A binder to this site on the SRPBCC domain-containing protein from Bacillota faced a mixed chemical problem: covering aromatic and aliphatic side chains while accommodating the acidic and basic residues among them. The binder here was a nanobody. All structures and outcomes below were computed, and none was measured in an experiment.

Target sequence: MQTSYHTKDNQAYQKVMVEINSSKEEIFAHLATTKGIQEWFPELSFKGPKRMVFNLGNDEYAKMDVLRYDNPNFIHFTWDTGEVEILLEDAENSTQLILNERLPASFDNVARDFAGWQFKTESIKSIAEGGEALEIDKDTFTALQKDIEKQLDL

Starting nanobody: QVQLVESGGGLVQAGGSLRLSCAASGRTFDLYTVGWYRQAPGKQRELVAAIDSDDSTKYGDFVKGRFTISRGNAKNTVYLQMNSLSVEDTAVYYCAAKPPMSIRGSSVGPSVMDYWGQGTQVTVSS

Structure prediction before any mutation:
């Protein structure tokens, strides 16, 4: 998994790149349906072609918009006041998944959210390769969050 | 899915101490943001203390150093050590948790917590 970060105009950006030993079509089925996305992100669901929701618990939901969609190549959606875009590109015998995330610097807490999406990206890889969503220990998550804090100068 | 069970409440005299426990069933609870909240009659739930996945902590202003949130050695328990209790601390105390990924970020207000326990009564007598 390769990662890069930058900041611009009070926004923070991450790019996460991972190679997945599966087809774009197989990977996309795990991204853009309620059944598929809930295998690695149980709180998310689709409410039609332009709407997603995040289950906050207690019968409350945060509304999300699908900004752009092109099966099997990419999906782009809002994430609070920021955004997440997942692109799939053919590689030699595999697919390259590229996740781009943008959050305002005022988001509470940027490095933790970036770390979480890297974990979700590895879970997508595991599921698409015939495995299960990853269980990650606290020391691994905390070390990743600290590394991202350093990279973003936070 | 996580189920939360509070224990350790009860009657205590002013100036005394209590230790509340929150036991969880479920996956990697130590990655969850966990908080203690309280609600006195006629008041809204308010944050007492929270602990995040990196073990950073936040406390309500009224705590003034009297309470300490911590994780147990087991991955499924969080504690609230409450010292120097006063009558104003009388309330139902709730444990709540949210998963490591939330669209609300690391916020710990009661409206952003996903899982709640049933509560334990703390009564401080003068």

Residues were numbered sequentially along each chain, without an antibody scheme. Each mutant was made from, and compared with, the incumbent, the best nanobody up to that point.

## Mutant 1: position 99

Leucine went in place of Pro99, a CDR3 residue that only grazed the target's Glu43 and Arg112. The mutant was a poorer predicted binder than the start. It could not be placed reliably on the target, so no contacts explained the loss.

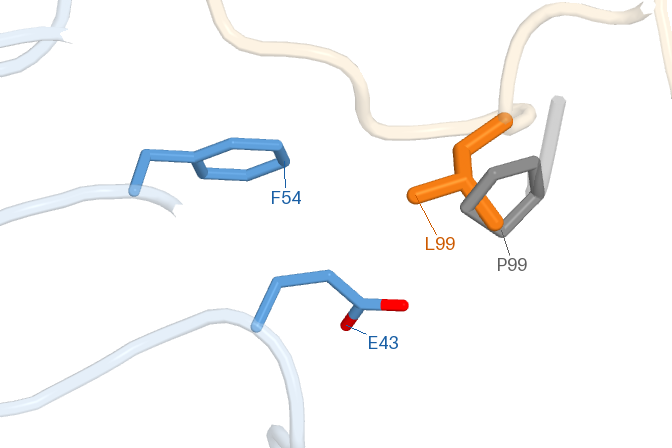
Leucine in place of Pro99 near target Glu43 and Phe54, with the old side chain gray, the new one orange and target residues blue. Each close-up shows one of several predicted models, with close polar atoms joined by dashes; only those that persist from model to model count as bonds in the text.

## Mutant 2: position 53

The edit was tyrosine in place of Ser53 in CDR2, where serine had brushed target Arg112, Lys138, Phe141, Thr142 and Gln145. This mutant was predicted to bind far better and became the incumbent. Tyrosine lay against target Arg112, Phe141 and Thr142 and hydrogen-bonded to Gln145, probably filling space on this helical surface that serine had left open.

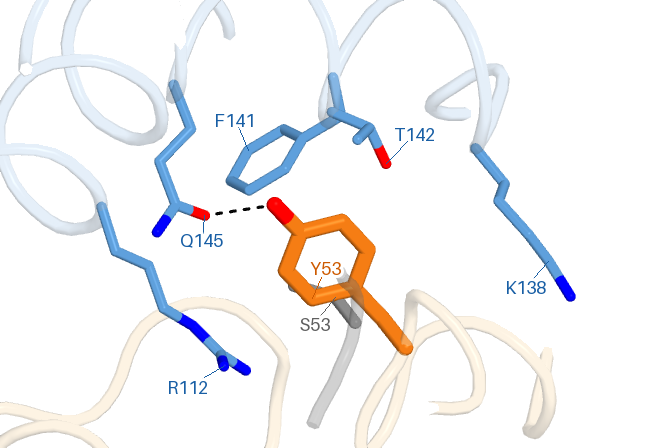
Tyrosine in place of Ser53, with target Arg112, Lys138, Phe141, Thr142 and Gln145.

## Mutant 3: positions 52, 100 and 114

Threonine went in place of Asp52 in CDR2, with asparagine in place of Pro100 and glutamate in place of Asp114 in CDR3. Asp52 had formed a salt bridge with target Arg112, Pro100's backbone had hydrogen-bonded to that arginine, and Asp114 had touched target Leu56. The mutant came out far behind in the prediction, without a dependable pose. Losing the charge pair may have mattered, but the edits were not separated.

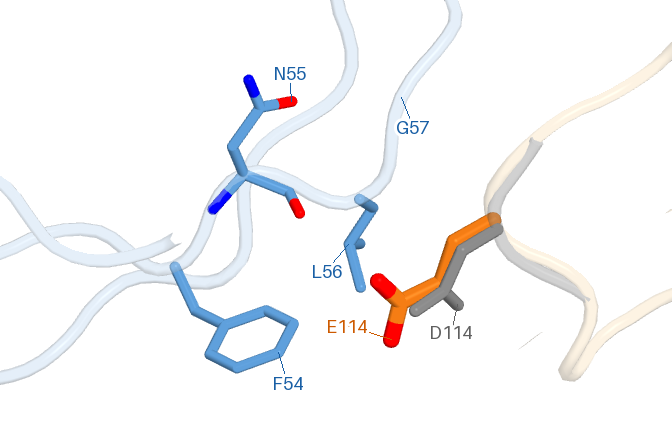
Glutamate in place of Asp114, laid onto the incumbent's pose, with target Phe54, Asn55, Leu56 and Gly57.

## Mutant 4: positions 101, 103 and 106

CDR3 received asparagine in place of Met101, methionine in place of Ile103 and lysine in place of Ser106. Met101 had nestled among target Phe41, Trp79, Gly116, Trp117 and Lys120, and Ile103 against target Phe54, Met64, Trp79 and Asp80. Ser106's backbone had hydrogen-bonded to target Asp108. The combination was predicted to be very harmful. No convincing complex emerged, though a polar amide plausibly suited the aromatic pocket poorly.

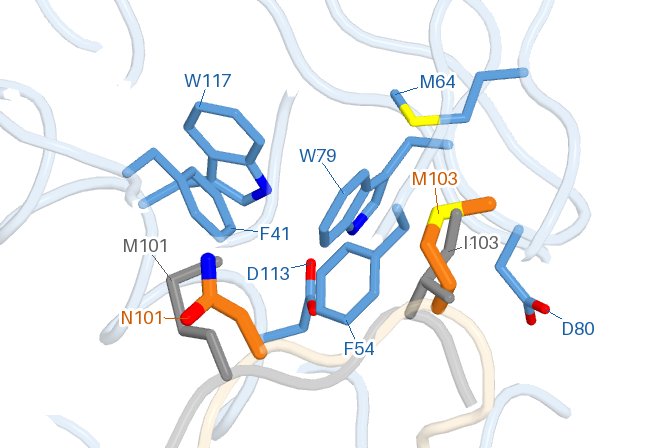
Asparagine in place of Met101 and methionine in place of Ile103, with target Phe41, Phe54, Met64, Trp79 and Trp117.

## Mutant 5: position 53

Leucine went in place of Tyr53, which had contacted target Arg112, Phe141, Thr142 and Gln145. The mutant was a better predicted binder, and Leu53 was carried forward. It still packed against target Arg112 and Phe141 but lacked the Gln145 hydrogen bond, suggesting that nonpolar fit mattered more here than tyrosine's hydroxyl. Elsewhere, binder Ser106 gained a hydrogen bond to target Asn109, while binder Thr33 and Pro100 lost theirs to target Arg112.

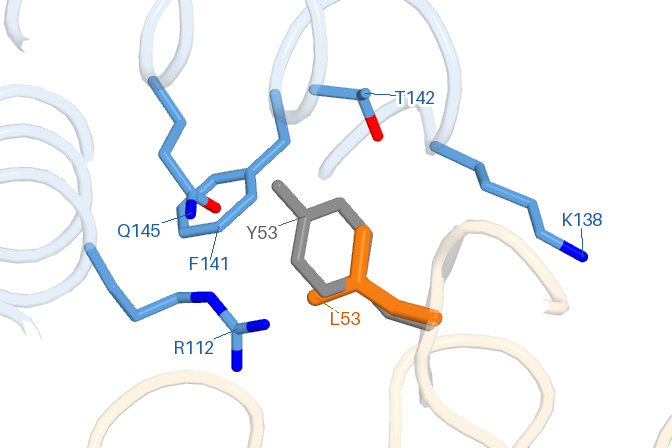
Leucine in place of Tyr53, with target Arg112, Lys138, Phe141, Thr142 and Gln145.

## Mutant 6: positions 101, 112 and 114

The CDR3 edits were phenylalanine in place of Met101, tyrosine in place of Val112 and serine in place of Asp114. Met101 had occupied the aromatic pocket, Val112 had lacked a steady partner, and Asp114 had touched target Leu56. The mutant was predicted to bind worse. Phe101 kept the pocket contacts and added target Asp113, Ser114 hydrogen-bonded to target Leu56's backbone, and Tyr112 found no lasting contact. Interactions lost elsewhere, with target Gly57, Asn58 and Asp108, may have outweighed the additions.

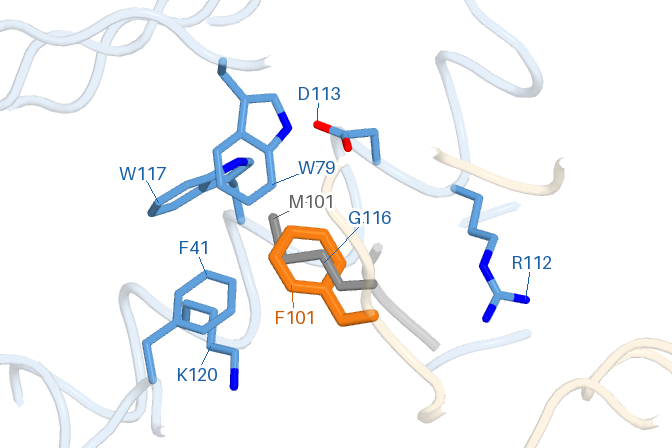
Phenylalanine in place of Met101, with target Phe41, Trp79, Asp113, Trp117 and Lys120.

## Mutant 7: position 99

Leucine in place of Pro99 returned, now alongside Leu53, where proline had only skimmed target Glu43. It came out far behind in the prediction. The pose was again uncertain; removing proline's backbone constraint may have unsettled the otherwise unchanged loop.

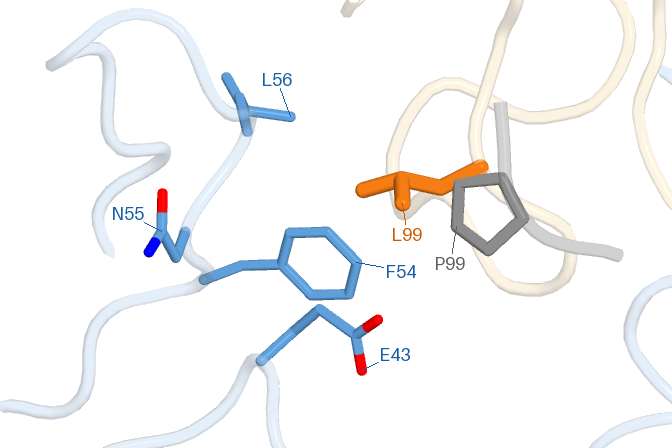
Leucine in place of Pro99, with target Glu43, Phe54, Asn55 and Leu56.

## Mutant 8: positions 53, 101 and 114

Phenylalanine went in place of both Leu53 and Met101, and serine in place of Asp114. The old residues had touched, respectively, the target's Arg112 and Phe141, its aromatic pocket, and its Leu56. This was a poorer predicted binder. Phe53 added contacts with target Thr142 and Lys138, Phe101 shifted toward target Phe119 and Phe141, and Ser114 bonded to target Leu56's backbone. Hydrogen bonds to target Asp108 and Asn109 were lost, a possible cost that could not be assigned to one edit.

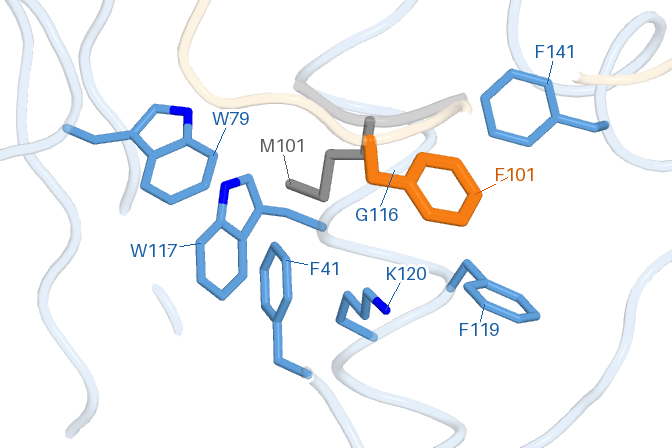
Phenylalanine in place of Met101, with target Phe41, Trp79, Trp117, Phe119 and Phe141.

## Mutant 9: positions 30, 31 and 101

In CDR1, serine went in place of Asp30, which had grazed target Lys138, and isoleucine in place of Leu31, which had rested on target Ile136 and Lys138. Phenylalanine in place of the pocket residue Met101 accompanied them. The set was predicted to be harmful. The CDR1 positions kept their partners and Phe101 added target Asp113. The cost perhaps lay in binder Leu53 leaving target Arg112, or in lost hydrogen bonds to target Asp108.

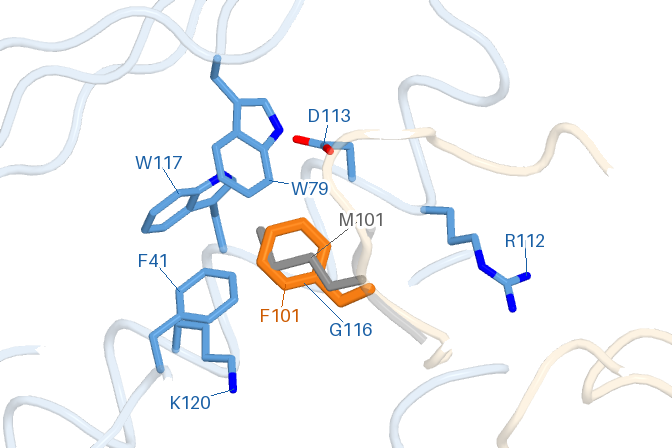
Phenylalanine in place of Met101, with target Phe41, Trp79, Arg112, Asp113 and Trp117.

## Mutant 10: positions 31, 114 and 115

This mutant carried phenylalanine in place of Leu31, asparagine in place of Asp114 and histidine in place of Tyr115. Leu31 had met target Ile136 and Lys138, and the CDR3 pair target Leu56 and Gly57. It was predicted to bind far worse. With no trustworthy pose, the cause remained unresolved.

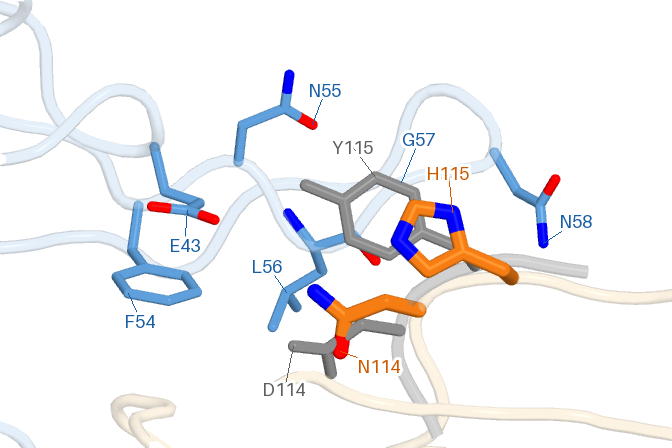
Asparagine in place of Asp114 and histidine in place of Tyr115, with target Glu43 and Phe54 through Asn58.

## Mutant 11: position 99

Lysine went in place of Pro99, which had made only glancing contact with target Glu43. The mutant was a far poorer predicted binder. Lys99 formed a salt bridge with that glutamate, but binder Ser106 and Ser107 lost hydrogen bonds to the target's loop at Asp108 and Asn109. The new charge pair apparently did not repay a disturbance farther along CDR3.

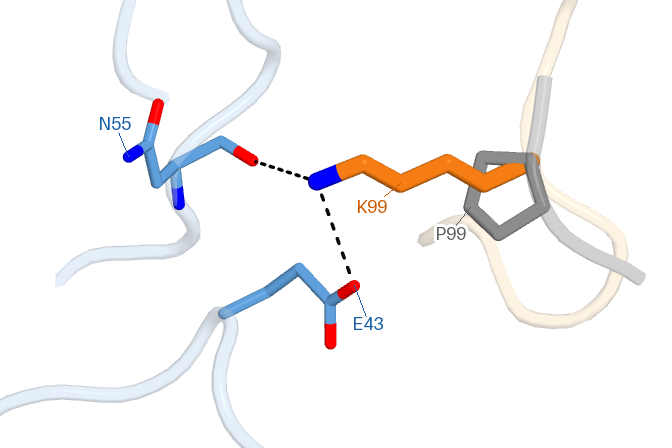
Lysine in place of Pro99, with target Glu43 and Asn55.

## Mutant 12: position 101

The sole edit was phenylalanine in place of Met101, whose target partners had been Phe41, Trp79, Gly116, Trp117 and Lys120. It came out far behind in the prediction. The ring kept those partners and added target Asp113, yet the loop lost hydrogen bonds to target Asp108 and contact with target Gly57. With the rest of CDR3 unchanged, a rigid ring probably fitted less easily than flexible methionine.

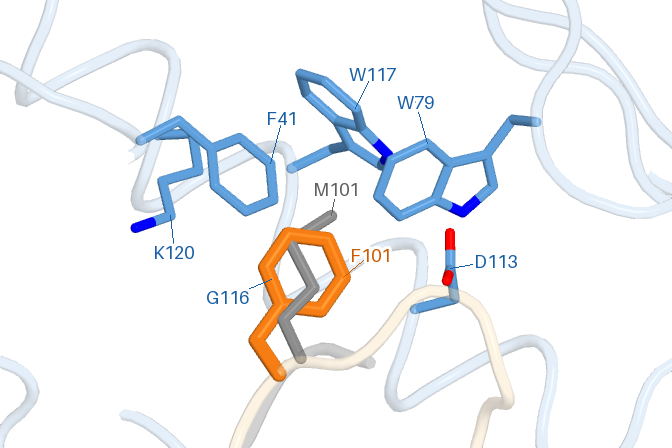
Phenylalanine in place of Met101, with target Phe41, Trp79, Asp113, Gly116, Trp117 and Lys120.

## Mutant 13: positions 99, 101 and 114

Leucine went in place of Pro99, phenylalanine in place of Met101 and serine in place of Asp114. The old residues had, respectively, brushed the target's Glu43, filled its aromatic pocket and touched its Leu56. The mutant came out ahead in the prediction and became the incumbent.

Leu99 packed against target Glu43, Phe54 and Leu56, Phe101 against target Phe41, Gly116, Phe119, Lys120 and Phe141, and Ser114 hydrogen-bonded to target Leu56's backbone. Leu99 and Phe101 had each been predicted harmful alone, and Ser114 had appeared only in losing mutants, so the gain belonged to the combination. Perhaps replacing proline let the loop accommodate the ring, which in turn helped seat the leucine.

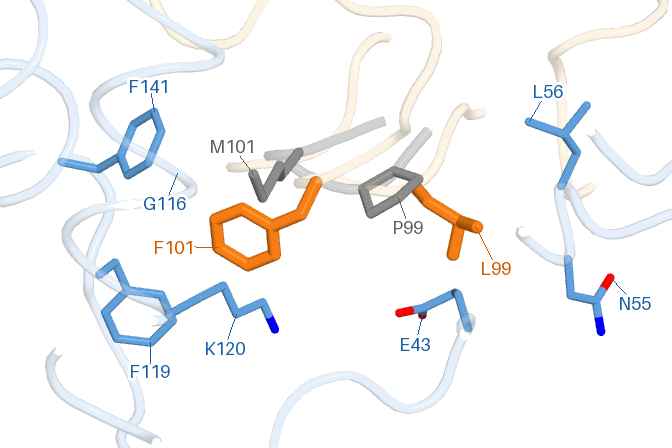
Phenylalanine in place of Met101 and leucine in place of Pro99, with target Glu43, Leu56, Phe119, Lys120 and Phe141.

## Mutant 14: position 104

Lysine went in place of Arg104, a CDR3 residue salt-bridged to target Asp80. The edit was predicted to be harmless but no real help, and the incumbent stayed. Lysine kept the bridge, suggesting that either positive side chain sufficed.

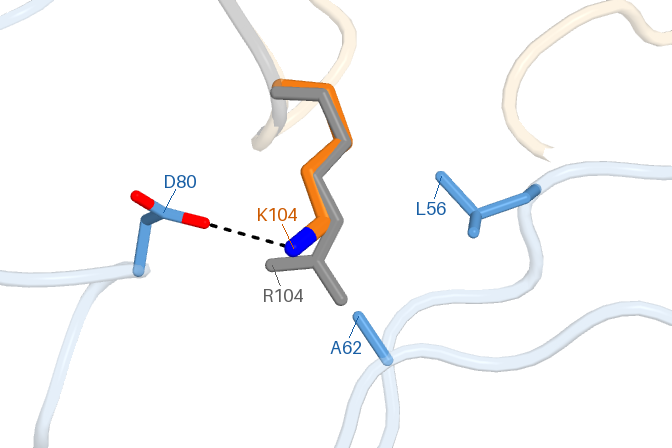
Lysine in place of Arg104, with target Leu56, Ala62 and Asp80.

## Mutant 15: positions 58, 105 and 113

Arginine went in place of Lys58 in CDR2, with histidine in place of Gly105 and tryptophan in place of Met113 in CDR3. Lys58 had paired with target Asp108, Gly105 had skimmed target Phe107 through Asn109 and Arg112, and Met113 had grazed target Leu56 through Asn58. The mutant was predicted to bind far worse and had no reliable pose. Crowding at the former glycine was one possible cause.

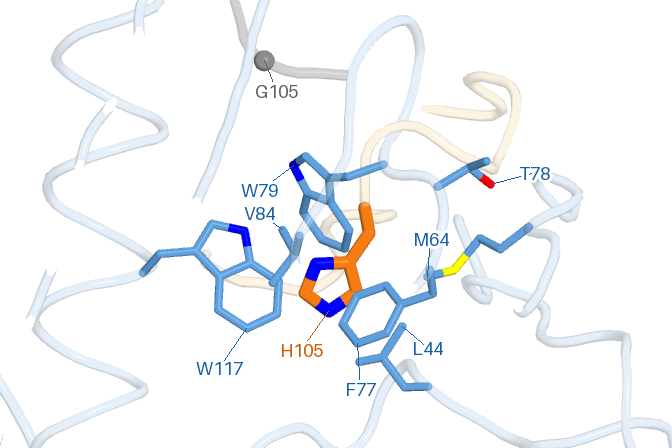
Histidine in place of Gly105, laid onto the incumbent's pose, with target Leu44, Met64, Phe77, Trp79 and Trp117.

## What the predictions favored

Mutant 13 was the best overall, a far better predicted binder than the start, with a confidently modelled interface. It carried Leu53, Leu99, Phe101 and Ser114.

Final sequence: QVQLVESGGGLVQAGGSLRLSCAASGRTFDLYTVGWYRQAPGKQRELVAAIDLDDSTKYGDFVKGRFTISRGNAKNTVYLQMNSLSVEDTAVYYCAAKLPFSIRGSSVGPSVMSYWGQGTQVTVSS

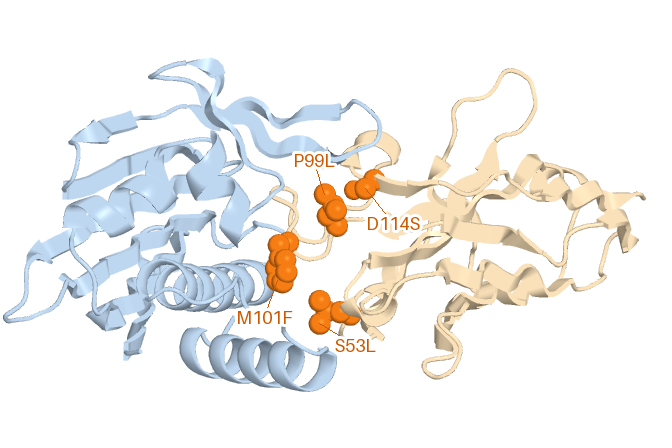
The final complex, with the target pale blue, the binder pale orange and side chains differing from the start as orange spheres.

The predictions favored a nonpolar centre: binder Leu53 against target Arg112 and Phe141, binder Leu99 and Ile103 around target Phe54, and binder Phe101 among target Phe41, Phe119 and Phe141. Small, polar Ser114 reached the target's backbone.

Complementary charges surrounded this centre. Binder Asp52 and Asp55 paired with target Arg112 and Lys138, and binder Lys58 and Arg104 with target Asp108 and Asp80. Of these, only position 104 was varied alone, and lysine served about as well.

The predictions disfavored a small serine at binder position 53, lysine at 99, and combinations that removed the charge at 52, made 101 polar or enlarged Gly105. They also disfavored introducing Leu99 or Phe101 separately: these came out ahead only together, alongside Ser114.